Designing a minibinder against a Streptomyces NUDIX hydrolase

The target is a NUDIX hydrolase from Streptomyces, and the binder is a helical miniprotein of 85 residues.

Target sequence: MTDALLTPRQTWVHLLVWCPADTSNPRAEDQLWPRVLQVARGGEAGPPGVVLRPGESVQHAAERVAGALGLTLPPPPLRLLAVDQQPAEPGSLEQLGLVLDGGRLAADALPSCDCEGAHELVWTPVGELGRVALVHALRTLLLDVRPAVLWQGLPAARGSGQGAGGAR

Starting binder: SEEVLELLREEIEEILEHFPGLSDEEVEEIFEFAEERLEKSLKKISSSISGGSSESEKEILNKVLRQIDKVVFQVIDILKKKKKR

The two are predicted to dock like this:
């Protein structure tokens, strides 16, 4: 009974982990753009993250994500880059995503985590992400501005429910 | 086409709001750079289609939108370098 009353919303803590563009190696054309780390699961890829537990701090949730992936986080406090709200729909809970700065890695680090095959770490060039919260988080980081506030991955003031890319 | 360029311009205008110290000439140079890069990327997309690919219009549009994002990040890189100077 109390569980049904307590969970109108899930909160996710996600990490932006990225590597900068590297133009020094002309053979590495996929490295001409910044890349972000994603976790591939069952044919989908998304930001590293966990559901925030009751009573858990955002910092501790971020440390759980980093620990599971063998990552070293920047020194605390972690920088908030974006907040993304996915509204509730019939049959699904509202989700609130917090995207934190998980740090930058060297251009050739990491995507070959040999987990059990159910989860795979991949580097995704920024141009392959589509219009999602990670793109806006990276923009926040690189522009050194206030966190992005997003509705379904788009800025609330400019992109909610419209645009050529939206189709809805 | 013209709608794609308009989307690019809107994105660049938003980015430029964070760099208010640019001269009109610098702003114009940024728009010219961005449009040239996008046109170059669109030509590459057209070339990949010429091999008889049967990609849908939606898949092509998504490729175009991703190219806009690539150009946006190049513009951000240029502007950050100018700001540091």
């Amino acid at each position: 009974m109390t569980d049904a009353l307590l969970t109108p919303r899930q909160t996710w803590v996600h990490l932006l982990v990225w590597c900068p563009a590297d133009t020094s190696n002309p053979r590495a054309e996929d490295q001409l753009w910044p890349r972000v780390l994603q976790v591939a699961r069952g044919g989908e890829a998304g930001p590293p993250g966990v559901v925030l537990r009751p009573g858990e701090s955002v910092q501790h949730a971020a440390e759980r994500v980093a620990g599971a992936l063998g990552l070293t986080l920047p020194p605390p406090p972690l920088r908030l880059l974006a907040v993304d709200q996915q509204p509730a729909e019939p049959g699904s809970l509202e989700q609130l995503g917090l995207v934190l700065d998980g740090g930058r890695l060297a251009a050739d680090a990491l995507p070959s985590c040999d987990c059990e095959g159910a989860h795979e770490l991949v580097w995704t060039p920024v141009g392959e992400l589509g219009r999602v919260a990670l793109v806006h988080a990276l923009r926040t980081l690189l522009l050194d501005v206030r966190p992005a506030v997003l509705w379904q991955g788009l800025p609330a003031a400019r992109g909610s429910g419209q645009g050529a890319g939206g189709a809805r | 086409s013209e709608e794609v360029l308009e989307l690019l311009r809107e994105e660049i205008e938003e980015i430029l709001e964070h760099f208010p110290g640019l001269s009109d000439e610098e702003v114009e140079e940024i728009f010219e750079f961005a449009e040239e890069r996008l046109e170059k990327s669109l030509k590459k997309i057209s070339s990949s289609i010429s091999g008889g690919s049967s990609e849908s219009e939606k898949e092509i549009l998504n490729k175009v939108l991703r190219q806009i994002d690539k150009v946006v990040f190049q513009v951000i890189d240029i502007l950050k370098k100018k700001k540091k100077r």

The site on the target includes the helical residues Val126, Gly127, Glu128, Val135, His136, Leu138, Arg139, Leu142 and Leu143, with Trp33, Leu129, Gly130, Arg131, Val145, Leu154 and Arg158 in loops. The binder faces it with its first and third helices. All structures and outcomes here are computational predictions about the interface, not measurements. Each trial mutates the binder and is compared with the parent sequence, the best design up to that point.

1. What does Asn62→Asp do, at a position in the binder's third helix that makes no steady contact with the target? Predicted binding is stronger, and this variant becomes the parent sequence. Asp62 makes no steady contact either, and the binder's Ile76 stops touching the target's Leu142, so the contacts do not explain the gain.

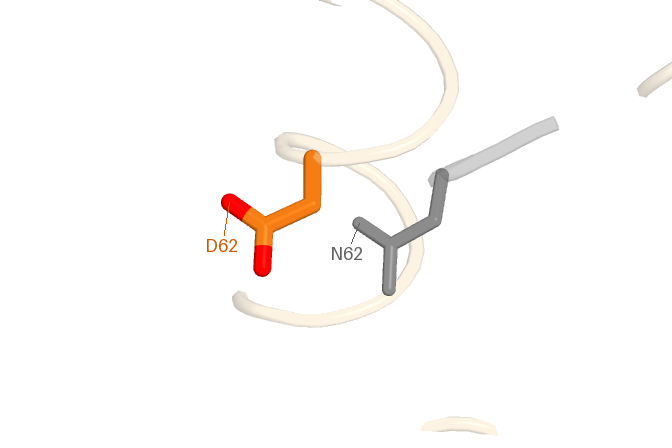
Asn62→Asp, with no target residue near enough to draw; in the close-ups, old side chains are gray, new ones orange and target residues blue. These views use one predicted model apiece and draw its polar contacts as dashes; the description keeps to bonds found in a majority of the models.

2. How does the binder respond to Glu14→Asp and Gln74→Glu, when Glu14 in the first helix only grazes the target's Arg139 and Arg158, and Gln74 in the third brushes its Trp33? Predicted binding is essentially unchanged, and the parent sequence stays. The shorter Asp14 has no steady partner, while Glu74 rests against Trp33 and the binder's Ile76 regains Leu142. These light contacts may matter little, or the changes may cancel.

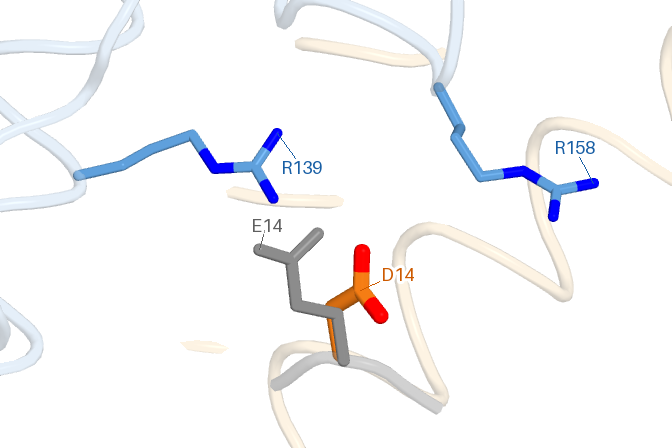
Glu14→Asp beside the target's Arg139 and Arg158.

3. In the first helix, Glu11 forms salt bridges with the target's Arg131 and Arg139, and Ile15 lies against its Leu143. What follows from Glu11→Gln with Ile15→Met? The modelled interface deteriorates sharply, and neither mutation is kept. Gln11 offers only a hydrogen bond to Arg139, while Met15 still meets Leu143 and the binder's Ile76 picks up Arg139 and Leu142. The lost charge is the likelier cause, since an amide cannot form a salt bridge, though methionine may contribute.

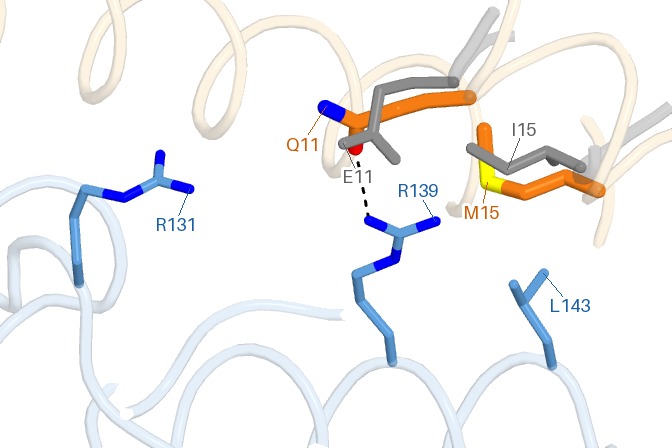
Glu11→Gln and Ile15→Met with the target's Arg131, Arg139 and Leu143.

4. His18, also in the first helix, sits against the target's Val145, so what should we expect of His18→Arg? Predicted binding is weaker, and histidine stays. Arg18 still touches Val145, so no lost contact accounts for this. A long, positive side chain may be poorly suited to a hydrophobic partner in an arginine-rich site.

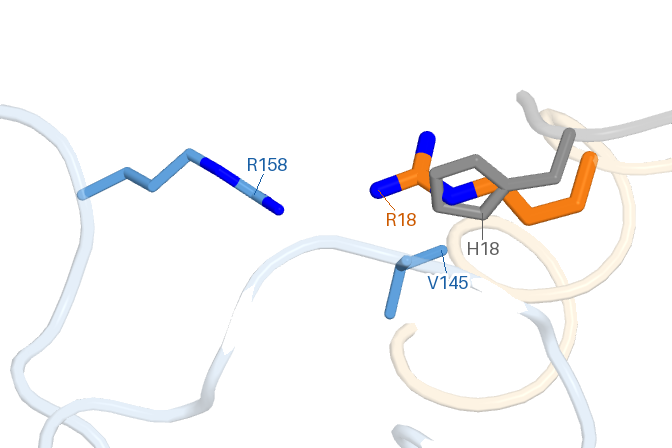
His18→Arg near the target's Val145 and Arg158.

5. What happens with Arg66→Glu and Lys70→Arg in the third helix, where Arg66 leans on the target's Leu129 and Lys70 on its Trp33 and Gly127? Predicted binding is far weaker, and the pair is dropped. The binder cannot be placed reliably, leaving no new contacts to interpret. Reversing the charge at position 66, near the target's Glu128, is the more drastic change and a plausible cause, but this trial cannot separate the two.

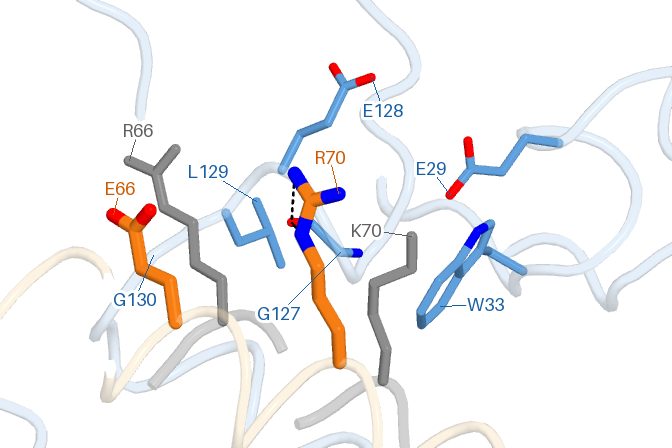
Lys70→Arg and Arg66→Glu with the target's Glu29, Trp33, Gly127, Glu128, Leu129 and Gly130.

6. Ile15 touches the target's Leu143, while Phe73 in the third helix nestles among its Val126, Val135, Leu138, Arg139 and Leu142. Where do Ile15→Val and Phe73→Gly lead? The modelled interface deteriorates severely, and both are discarded. No dependable binding arrangement emerges. Glycine removes the whole ring from a largely hydrophobic pocket and tends to destabilize helices, which probably outweighs the small trim at position 15.

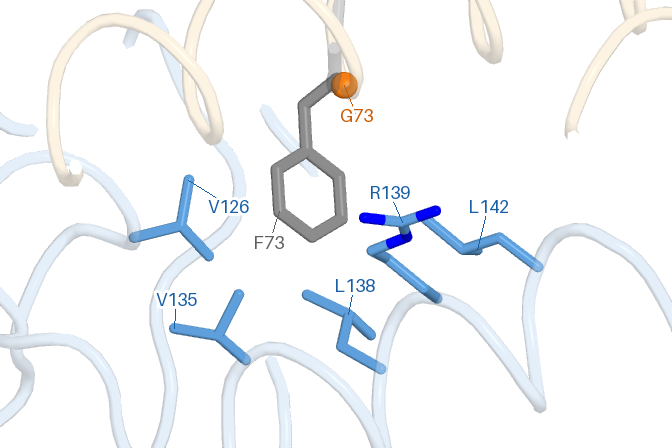
Phe73→Gly, laid onto the parent sequence's pose, with the target's Val126, Val135, Leu138, Arg139 and Leu142.

7. Suppose we make Glu11→Lys and Leu65→Arg, where Glu11 pairs with the target's Arg131 and Arg139, and Leu65 in the third helix rests on Arg131: what results? Predicted binding is much weaker, so the parent sequence stands. The binder shifts, and neither new residue finds a steady partner. Both bring positive charge toward the target's arginines, making repulsion a reasonable explanation.

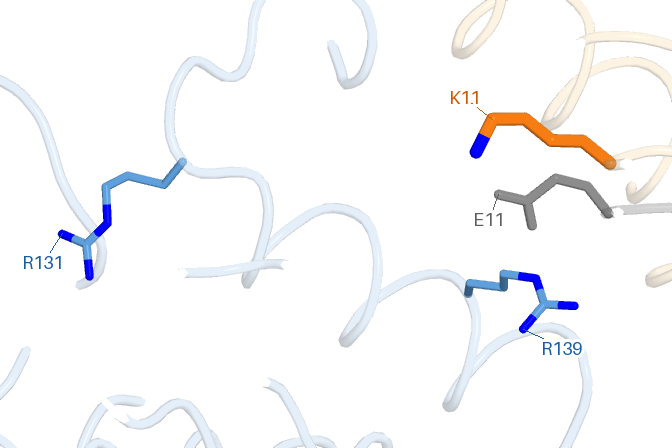
Glu11→Lys beside the target's Arg131 and Arg139.

8. Leu7, in the first helix, has no steady contact with the target. What comes of Leu7→Tyr? The modelled interface deteriorates, and the variant is set aside. Tyr7 reaches the target's last residue, Arg168, but the binder moves and its Glu11 loses the salt bridge to Arg131. In this sequence, the new contact may not repay the rearrangement.

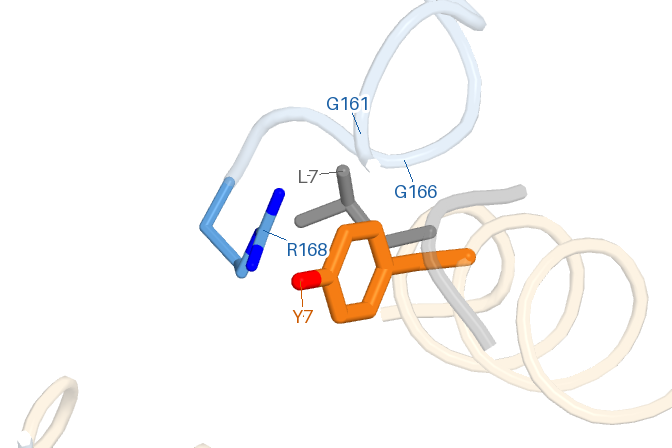
Leu7→Tyr with the target's Gly161, Gly166 and Arg168.

9. What is the effect of Glu11→Met alone, at the residue that bridges to the target's Arg131 and Arg139? Predicted binding is far weaker, and glutamate is retained. The model settles on no trustworthy placement. Methionine has similar length but no charge, and this single mutation, taken with the glutamine and lysine variants, suggests that negative charge is what position 11 supplies.

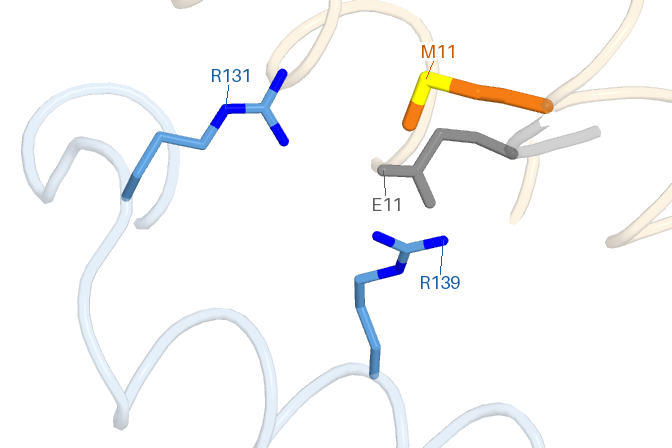
Glu11→Met beside the target's Arg131 and Arg139.

10. With Leu65 against the target's Arg131 and Phe73 in the pocket between its Val126 and Leu142, how do Leu65→Phe and Phe73→Asn fare? The modelled interface deteriorates greatly, and neither goes forward. The binder's position is too uncertain to assign contacts. Asparagine, like glycine, probably leaves the pocket without enough hydrophobic bulk, although the larger residue at 65 could share the blame.

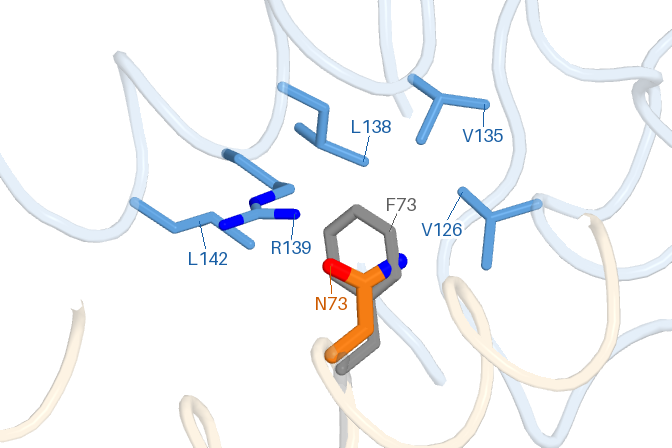
Phe73→Asn, overlaid on the parent sequence's pose, with the target's Val126, Val135, Leu138, Arg139 and Leu142.

11. Ile76, in the third helix, contacts the target's Leu143. What does Ile76→Phe do there? Predicted binding is much weaker, and isoleucine remains. No reliable complex is found. Since both side chains are hydrophobic, shape is the likely issue: a broad, rigid ring may not fit where isoleucine does.

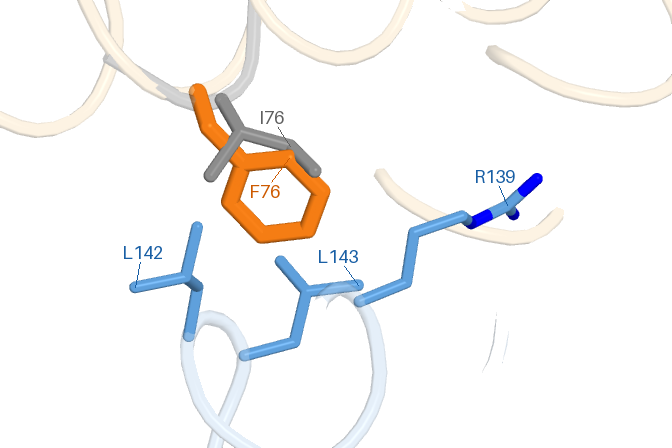
Ile76→Phe, superimposed on the parent sequence's pose, with the target's Arg139, Leu142 and Leu143.

12. How about Leu65→Met with Lys70→Leu, given that Leu65 touches the target's Arg131, and Lys70 its Trp33 and Gly127? The modelled interface deteriorates steeply, leaving the parent sequence in place. Leu70 keeps those neighbours and adds Val126, and the binder's Ile76 regains Leu142. However, Met65 has no steady partner, and the binder's Glu11 parts from Arg131. Lost packing at 65 or lost positive charge at 70 could be responsible.

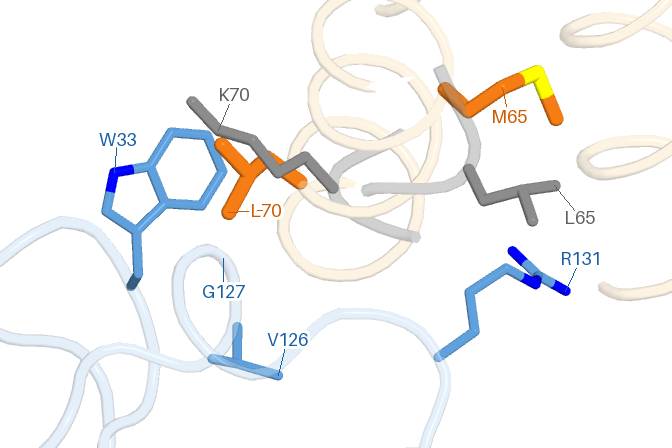
Lys70→Leu and Leu65→Met with the target's Trp33, Val126, Gly127 and Arg131.

13. What do Leu65→Lys and Ile76→Ser bring, in place of side chains resting on the target's Arg131 and Leu143 respectively? Predicted binding is far weaker, and both are rejected. The model gives no credible docking. Lysine may repel Arg131, while serine is probably too small and polar for Leu143. Together with the phenylalanine result, this hints that position 76 needs a medium-sized hydrophobic residue.

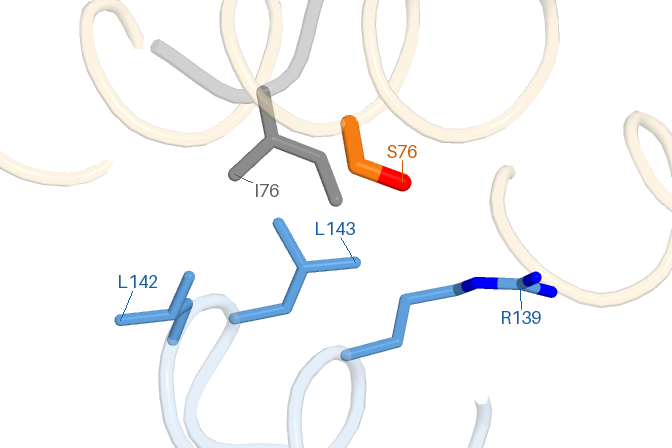
Ile76→Ser with the target's Arg139, Leu142 and Leu143.

14. In the third helix, Asp69 makes a salt bridge with the target's Arg131, and Lys70 lies against its Trp33 and Gly127. What do you expect from Asp69→Asn with Lys70→Arg? The modelled interface improves, and both mutations enter the parent sequence. Asn69 gives up the salt bridge but hydrogen-bonds to the backbone of Leu129 and touches Val135. Arg70 keeps lysine's neighbours, adding a backbone hydrogen bond with Trp33 and a bond to the backbone of Gly127. The binder's Ile76 regains Leu142, while its Glu11 lets go of Arg131. The new hydrogen bonds probably outweigh the losses, though neither mutation can be credited alone. The result also points suspicion at Arg66→Glu in trial 5.

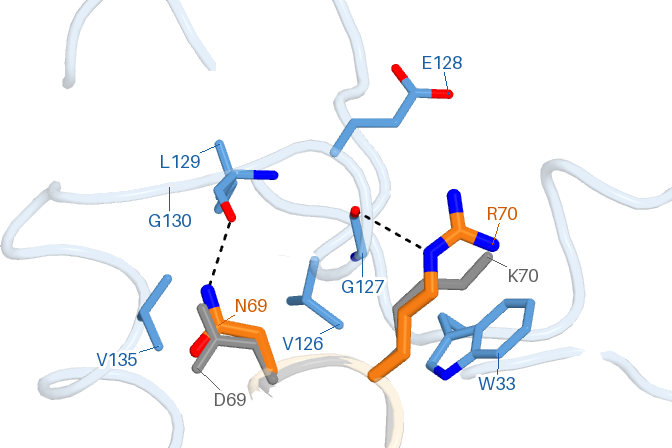
Lys70→Arg and Asp69→Asn with the target's Trp33, Val126, Gly127, Glu128, Leu129, Gly130 and Val135.

15. Glu14 now only skims the target's Arg139, and Val72 in the third helix presses against that same arginine. What happens with Glu14→Pro and Val72→Asp? Predicted binding is much weaker, and the pair is abandoned. Asp72 does form a salt bridge with Arg139, while Pro14 has no steady contact. Elsewhere, the binder's Ile15 gains Arg139 and its Asn69 bonds to the Gly130 backbone, but its Glu11 loses a salt bridge to Arg158 and its Arg70 the bond with Trp33. Proline may distort the first helix, or aspartate may be a costly substitute for valine's hydrophobic packing.

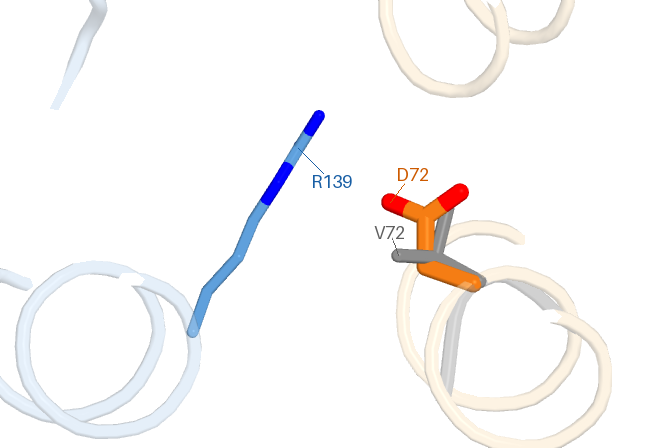
Val72→Asp beside the target's Arg139.

16. What of Leu7→Tyr together with His18→Val, where Leu7 still has no steady partner and His18 rests on the target's Val145? Predicted binding is stronger, and both are kept. Tyr7 lightly touches the target's Leu154 and Arg158, and Val18 grazes its Leu143 and Val145. The binder's Asn69 gains a hydrogen bond to the Gly130 backbone, while its Arg70 loses the one with Trp33. Valine may suit its hydrophobic neighbours, but such faint contacts explain little. Tyrosine alone weakened predicted binding in trial 8, so its effect may depend on the surrounding sequence, or valine may be compensating for it.

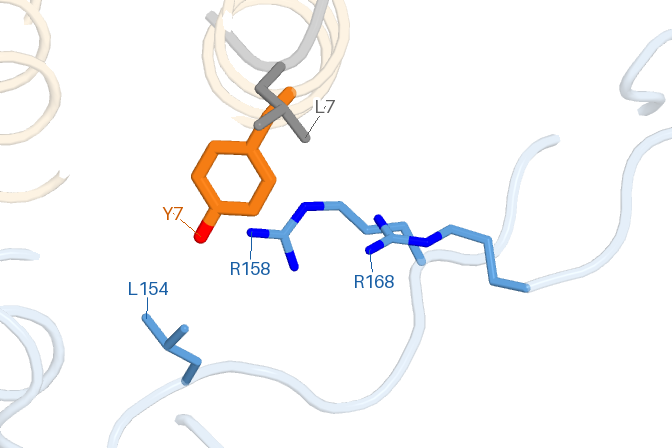
Leu7→Tyr with the target's Leu154, Arg158 and Arg168.

That last variant is the best overall, carrying Leu7→Tyr, His18→Val, Asn62→Asp, Asp69→Asn and Lys70→Arg. Its interface is modelled with confidence, and its predicted binding is far stronger than the starting binder's.

Final binder: SEEVLEYLREEIEEILEVFPGLSDEEVEEIFEFAEERLEKSLKKISSSISGGSSESEKEILDKVLRQINRVVFQVIDILKKKKKR

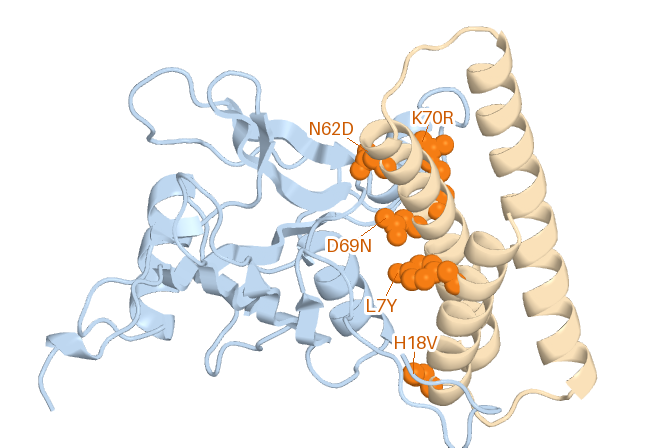
The final complex, with the target pale blue, the binder pale orange and side chains that differ from the start as orange spheres.

So what does this target want from a binder? The predictions favor a hydrophobic centre, with Phe73 filling the pocket formed by the target's Val126, Val135, Leu138, Arg139 and Leu142. Around it, the binder's Ile76 covers Leu142 and Leu143, its Ile15 and Phe19 meet Leu143, and its Val72 rests on Arg139. Leucine appears preferred at binder position 65, against the target's Arg131 and Leu154, although it is never changed alone.

Among polar contacts, the predictions favor an acid at binder position 11, where glutamate finally pairs with the target's Arg139 and Arg158. The binder's Asn69 and Arg70, taken together, suit the target's backbone from Gly127 to Gly130, with the binder's Arg66 alongside. Asp62, and Tyr7 with Val18, are favored for less clear reasons.

The predictions argue against a neutral or positive residue at binder position 11, arginine at 18 and an aromatic ring at 76. With less certainty, because these come in pairs, they disfavor small or polar residues at 73 and 76, positive charge at 65, glutamate at 66, leucine at 70, proline at 14 and aspartate at 72.